Substitutions in a minibinder against a bacteriocin immunity protein

The target is a bacteriocin immunity protein from Secundilactobacillus kimchicus, or possibly one domain of it. The site is mostly helical and mixes hydrophobic and charged side chains.

Target sequence: MEVTKEQLNQLVDKAVEEKLSAMVDKPKRPREWTKLSQEIENHLSHFGNPDAYQLKNSINTILRIKLHVRNVYQINSSNINEARKIVQGLLNTI

Starting binder, 94 residues: SDAAMETAITAEVRSLAGRYGIINALKAFRIVAKSMINKGELTARTVILLVRIVLNTISSLEEEGFEDGDSEEGTKAAAKELLVKVKEAVKANN

Computed backbone of the complex, before any changes:
Amino acid sequence: MEVTKEQLNQLVDKAVEEKLSAMVDKPKRPREWTKLSQEIENHLSHFGNPDAYQLKNSINTILRIKLHVRNVYQINSSNINEARKIVQGLLNTI
Amino acid sequence: SDAAMETAITAEVRSLAGRYGIINALKAFRIVAKSMINKGELTARTVILLVRIVLNTISSLEEEGFEDGDSEEGTKAAAKELLVKVKEAVKANN
Repeated sequence: MEVTKEQLNQLVDKAVEEKLSAMVDKPKRPREWTKLSQEIENHLSHFGNPDAYQLKNSINTILRIKLHVRNVYQINSSNINEARKIVQGLLNTI
Repeated sequence: SDAAMETAITAEVRSLAGRYGIINALKAFRIVAKSMINKGELTARTVILLVRIVLNTISSLEEEGFEDGDSEEGTKAAAKELLVKVKEAVKANN
């Protein structure tokens, strides 16, 4: 049985819609990370996009590496003080 | 090869998400994939492969803390760039 263009379009739409929905249902972020993340965004806002996006992504990458965590949602009360020190150092160089 | 296409598409999606945000990059993929399907430029096998590559890449970017970014302008800009790279990668894999 051949797959039609309509079926392929539906496959793409379904996959993307399911992913978009899953992004809304993300696990609750730690309050410590949410606050730090907003503070970083506020400091970077004067750069405008896309530069602000790129700088935030770079800071998040450095945080993950230096804190030895797999994702930013692992930044919580146990490591937030170290995270803040790293962020301050990075923001001082920008 | 499929590995070469995966590398190229992953790199491009990461670049677009870093400049336009995750949601704009994902919506851009939907536009590009549907356009190419409707023009007969993608086999069913290639569509399935591209969907897997893009969804896996988006999931990784979410864990890395990339910004969401969701705007009509960002989606359109990302789609223009993505179309070029997907066409190149698909042609190279044929």

All structures and outcomes here come from a prediction model, without experimental confirmation. Each mutant carries substitutions in the binder and is compared with the working design, the best so far.

1. What happens with R30P in helix 2 and E62H in helix 3? Result: Predicted affinity is essentially unchanged. Pro30 still touches target Val16 but loses the salt bridge to target Glu17. His62 trades salt bridges with target Lys19 and Lys26 for packing against the latter. New contacts elsewhere may compensate.

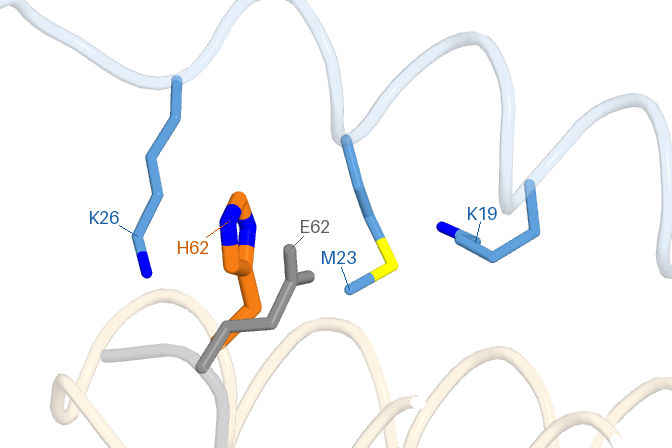
E62H beside target Lys19, Met23 and Lys26, with the old side chain gray, the new one orange and target residues blue. These views use one predicted model apiece and draw its polar contacts as dashes; the discussion ignores those that don't recur across predictions.

2. How do F66G, in the loop after helix 3, and V84K, in helix 4, fare? Result: The mutant is predicted to bind about as well. Gly66 gives up most of the packing against target Asn57, suggesting that the ring is dispensable. Neither residue at 84 holds a lasting target contact.

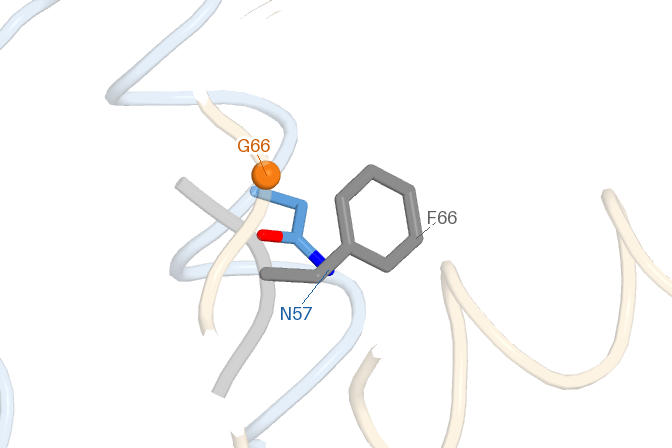
F66G beside target Asn57.

3. What follows from E63A in helix 3 and E67S in the adjoining loop? Result: Predicted affinity increases, and this becomes the working design. Ala63 keeps the backbone hydrogen bond to target Val72 and adds contact with target Asn71. Ser67 loses a salt bridge to target Lys56 but hydrogen-bonds to target Glu41, which Glu67 probably repelled. Either substitution could be responsible.

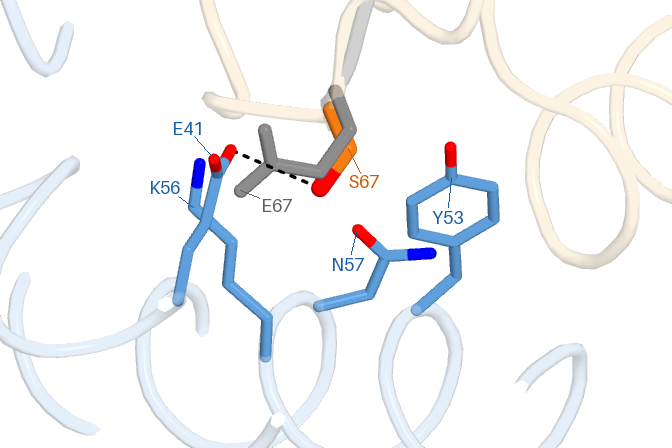
E67S with target Glu41, Tyr53, Lys56 and Asn57.

4. Does I58S in helix 3 matter? Result: Predicted affinity holds steady. Ile58 lies against target Lys19 and Met23, whereas the small, polar serine only grazes the lysine. Added packing from helix 2 may offset the loss.

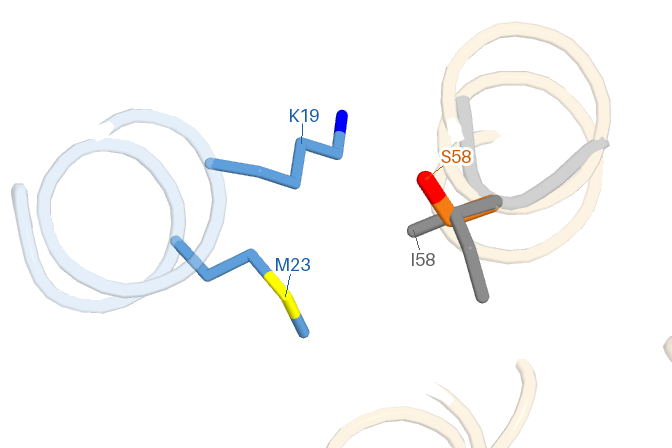
I58S near target Lys19 and Met23.

5. What about L55R in helix 3 with F66R in the loop? Result: Predicted affinity decreases sharply. Arg55 swaps packing on target Lys19 for a salt bridge to target Glu18, and Arg66 hardly reaches target Asn57. Backbone hydrogen bonds to target Val72 and Asn60 disappear, which may outweigh the new bridge.

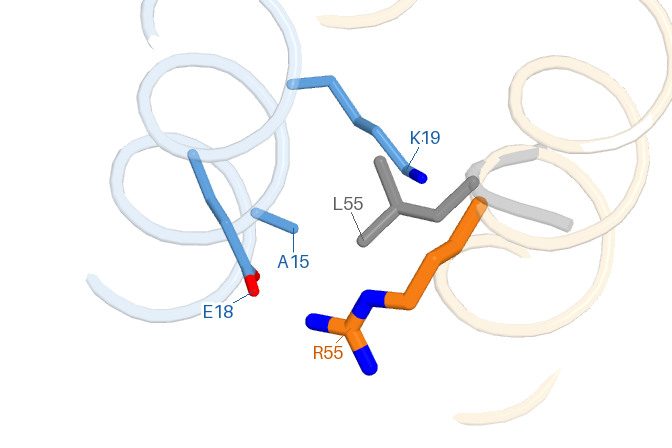
L55R with target Ala15, Glu18 and Lys19, the old binder superimposed on the new pose.

6. How does binding respond to I37A in helix 2 and E64R in helix 3? Result: The prediction is about the same. The shorter Ala37 keeps target Leu8 but loses target Lys5. Binder Arg64 retains the backbone hydrogen bond and packing with target Arg64, despite their like charges.

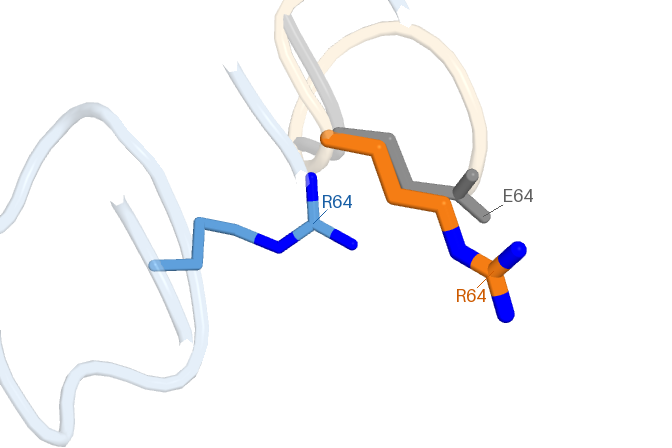
E64R beside target Arg64.

7. What do S59K and A63S, both in helix 3, do? Result: The mutant is predicted to bind worse. Ser63 preserves the alanine's contacts, but Lys59 loses the serine's hydrogen bond to target Lys19. Placing one positive charge near another is a plausible cause.

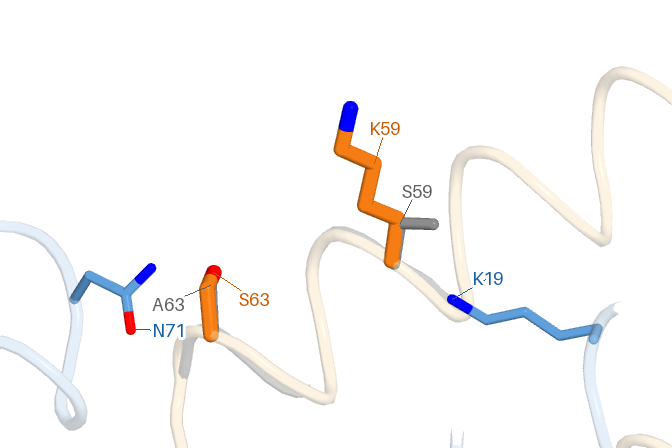
A63S and S59K with target Lys19 and Asn71.

8. What comes of A33V in helix 2 with E64I in helix 3? Result: Predicted affinity decreases. Val33 still meets target Val12, and Ile64 keeps its contacts with target Arg64. Packing on target Leu11, Leu20 and Asn71 is lost, so the branched side chains may disturb the fit indirectly.

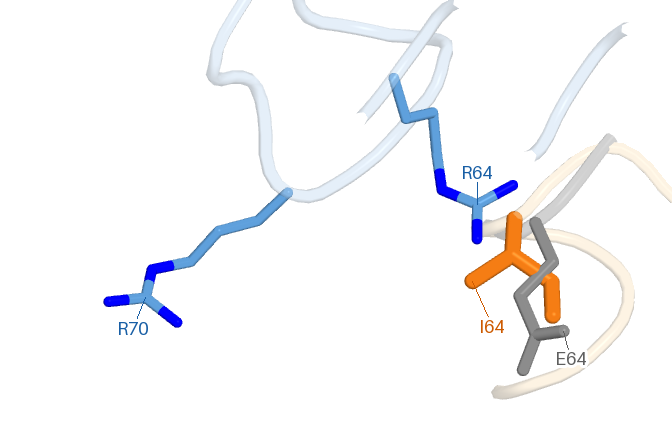
E64I near target Arg64 and Arg70.

9. How do G18A in helix 1 and the loop reversion S67E compare? Result: Binding is predicted to be worse. Ala18 gains a backbone hydrogen bond to target Gln54. Glu67 recovers the salt bridge to target Lys56 but again crowds target Glu41 with negative charge. This fits a preference for serine, though neither substitution is isolated.

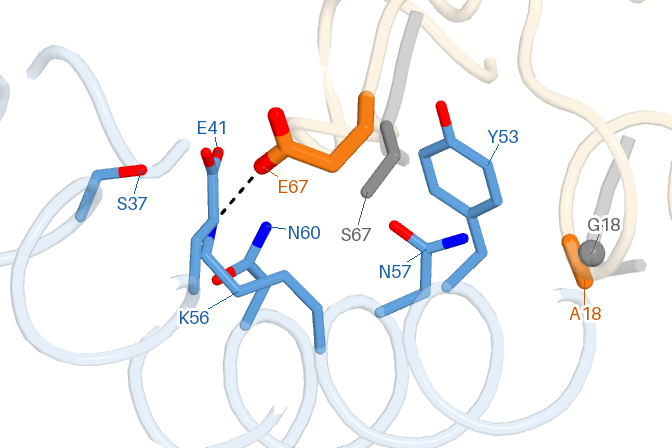
S67E and G18A with target Glu41, Tyr53, Lys56 and Asn57.

10. What does E64W in helix 3 do alone? Result: Predicted affinity decreases. Tryptophan keeps the glutamate's contacts with target Arg64, but binder Ala63 loses target Asn71. Since arginine is tolerated here in mutant 6, hydrophobic bulk seems a likelier problem than lost negative charge.

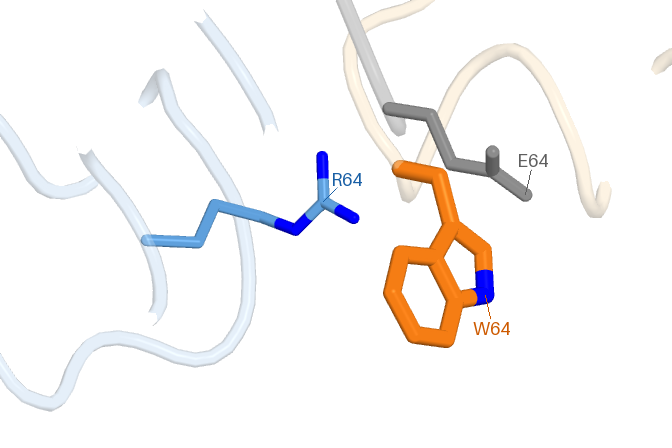
E64W beside target Arg64.

11. What is the effect of G21L, in the loop after helix 1, and N38R in helix 2? Result: This mutant is predicted to bind worse. Leu21 finds no stable partner, where glycine brushes target Tyr53. Arg38 keeps the backbone hydrogen bond to target Lys5 but loses the bond to target Asn9. Either that loss or a less flexible turn could matter.

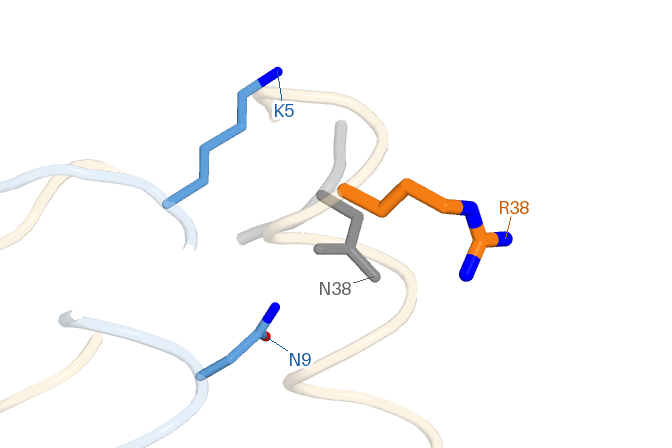
N38R with target Lys5 and Asn9.

12. How does Y20D in helix 1 fare? Result: Predicted affinity decreases greatly. Both residues make only marginal contact with target Tyr53, so the contacts offer no explanation. The tyrosine may support the binder's own fold.

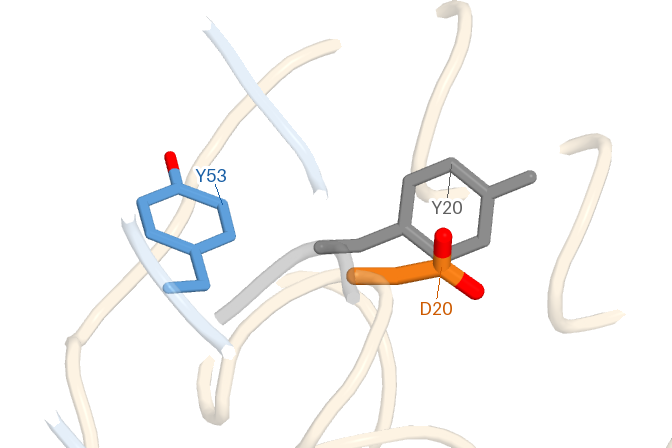
Y20D near target Tyr53.

13. What happens with F66E in the loop after helix 3? Result: The design is predicted to bind worse. Glu66 scarcely touches target Asn57, and binder Ala63 loses target Asn71 and Val72. Glycine also sheds the ring without an apparent penalty, so the added charge may be what unsettles this segment.

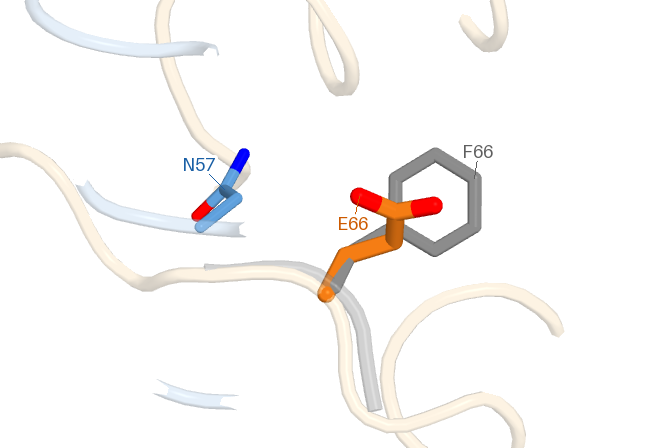
F66E near target Asn57, the old binder superimposed on the new pose.

14. What about I58V and E64F, both in helix 3? Result: Predicted affinity decreases. Val58 keeps target Lys19 but loses target Met23. Phe64 only skims target Arg64, and backbone hydrogen bonds to target Arg64, Val72 and Asn60 vanish. With serine tolerated at 58, the phenylalanine is the likelier cause.

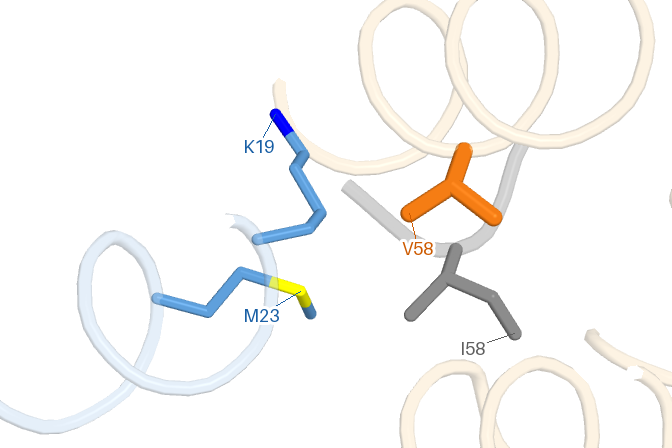
I58V with target Lys19 and Met23.

15. What follows from G18E in helix 1 and I22K in helix 2? Result: The mutant is predicted to bind better and becomes the working design. Glu18 packs against target Gln54, which glycine barely reaches. Lys22 keeps contact with target Met23, presumably through its hydrocarbon stem, despite nearby target Arg29. The added packing may help, but the two effects cannot be separated.

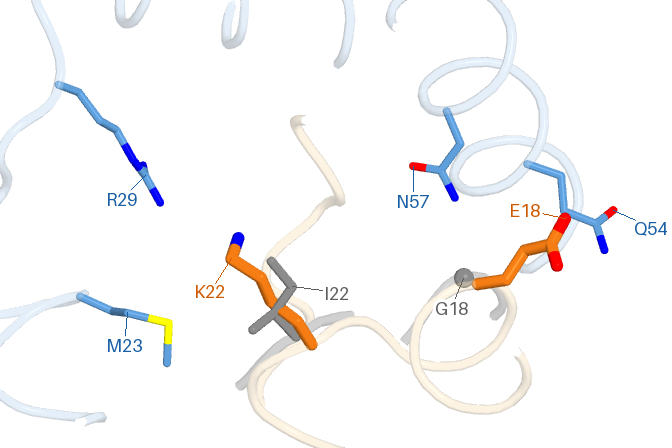
G18E and I22K with target Met23, Arg29, Gln54 and Asn57.

16. How do V47K and A63H, both in helix 3, perform? Result: Binding is predicted to be far worse. Lys47 abandons hydrophobic packing on target Leu8 and sits near the positive target Lys5. His63 leaves target Asn71 and Val72 for Lys26. The pose shifts, plausibly because both ends of the helix lose their hold.

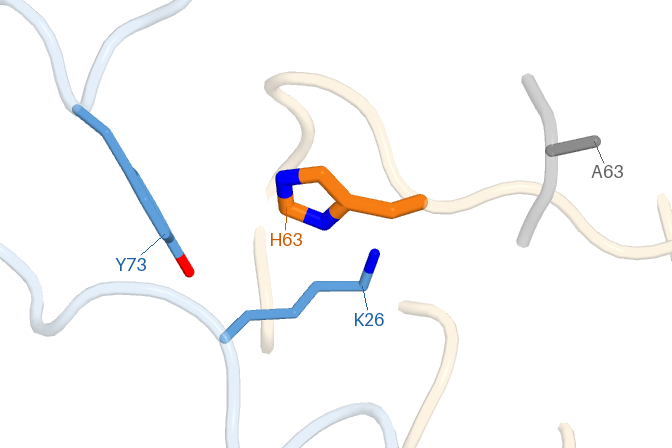
A63H with target Lys26 and Tyr73, the old binder superimposed on the new pose.

17. What do F29M in helix 2 and E62M in helix 3 do? Result: Predicted affinity decreases. Position 29 stays at the fringe of the interface, while Met62 exchanges the salt bridge to target Lys19 for contact with target Ala22. His62 loses that bridge too without an evident cost, so the contacts leave the cause unclear.

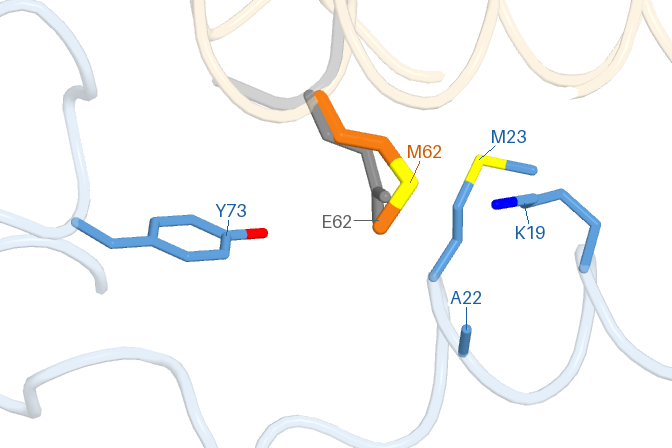
E62M with target Lys19, Ala22, Met23 and Tyr73.

18. What is the effect of S59D in helix 3? Result: Predicted affinity increases, giving a new working design. Asp59 turns a hydrogen bond with target Lys19 into a salt bridge, and binder Glu62 moves from that lysine to target Arg29 and Tyr73. The gain probably comes from giving each positive residue its own acidic partner.

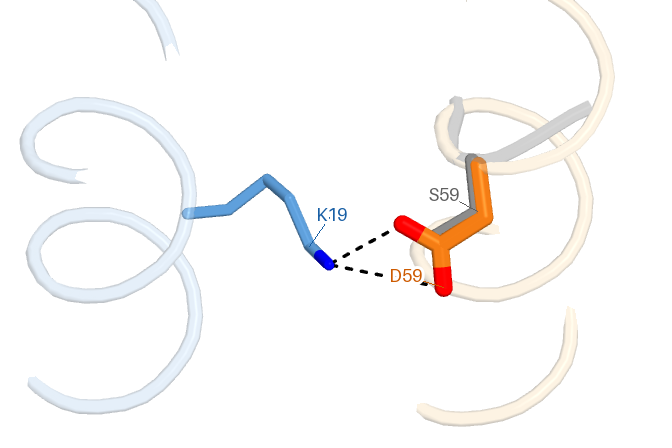
S59D beside target Lys19.

19. How do I23F in helix 2 and A44M in helix 3 fare? Result: The mutant is predicted to bind worse. Phe23 still meets target Leu20, Met23 and Val24, and Met44 still meets target Val3 and Leu8. Binder Val51 loses target Leu11, suggesting that the extra bulk hinders close packing.

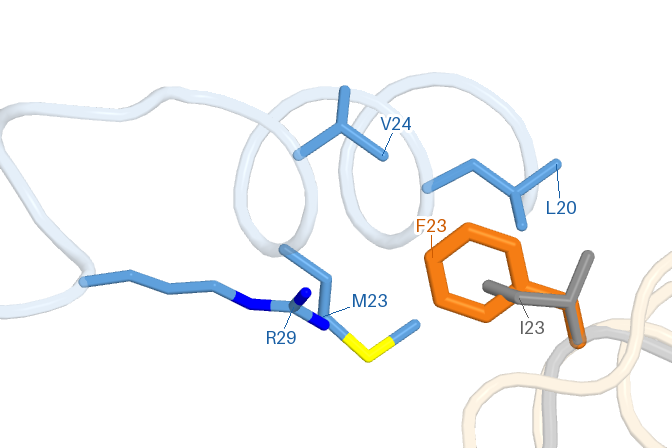
I23F with target Leu20, Met23, Val24 and Arg29.

The best design overall is mutant 18, carrying G18E, I22K, S59D, E63A and E67S. It is predicted to bind far better than the starting design, with a confidently modelled interface.

Final sequence: SDAAMETAITAEVRSLAERYGKINALKAFRIVAKSMINKGELTARTVILLVRIVLNTIDSLEAEGFSDGDSEEGTKAAAKELLVKVKEAVKANN

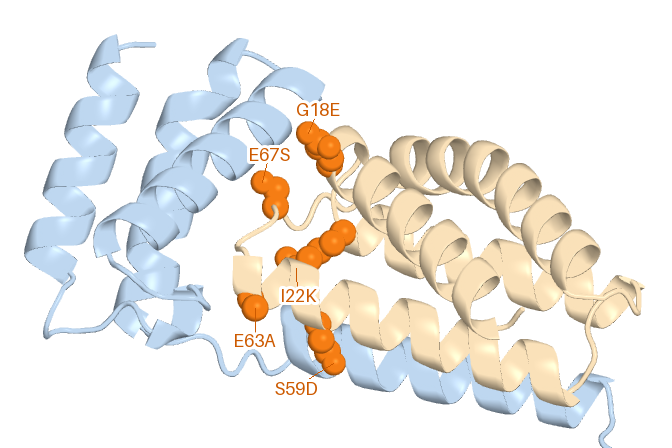
The final complex, with the target pale blue, the binder pale orange and side chains that differ from the start as orange spheres.

The predictions favor a hydrophobic face of moderate bulk, with binder Ile23, Leu26, Ala33, Ala44, Val47, Val51 and Leu55 covering the target's helix from Leu8 to Val24. Alongside it, binder Arg30 and Lys34 pair with target Glu17 and Asp13, and binder Asn38 hydrogen-bonds to target Asn9.

They also favor acids at binder positions 59 and 62, facing target Lys19 and Arg29, with Asp59 the best supported substitution. Alanine at 63 and a charged residue at 64 suit the backbone bonding to target Val72 and Arg64. Ser67 and the Glu18 and Lys22 pair are favored, though only in combined substitutions, and Tyr20 should stay.

The predictions argue against positive charge at binder positions 47, 55 and 59, large hydrophobic residues at 64, charge at 66, glutamate at 67 and extra bulk at 23 and 44. Of these, only tryptophan at 64 and glutamate at 66 are tested alone.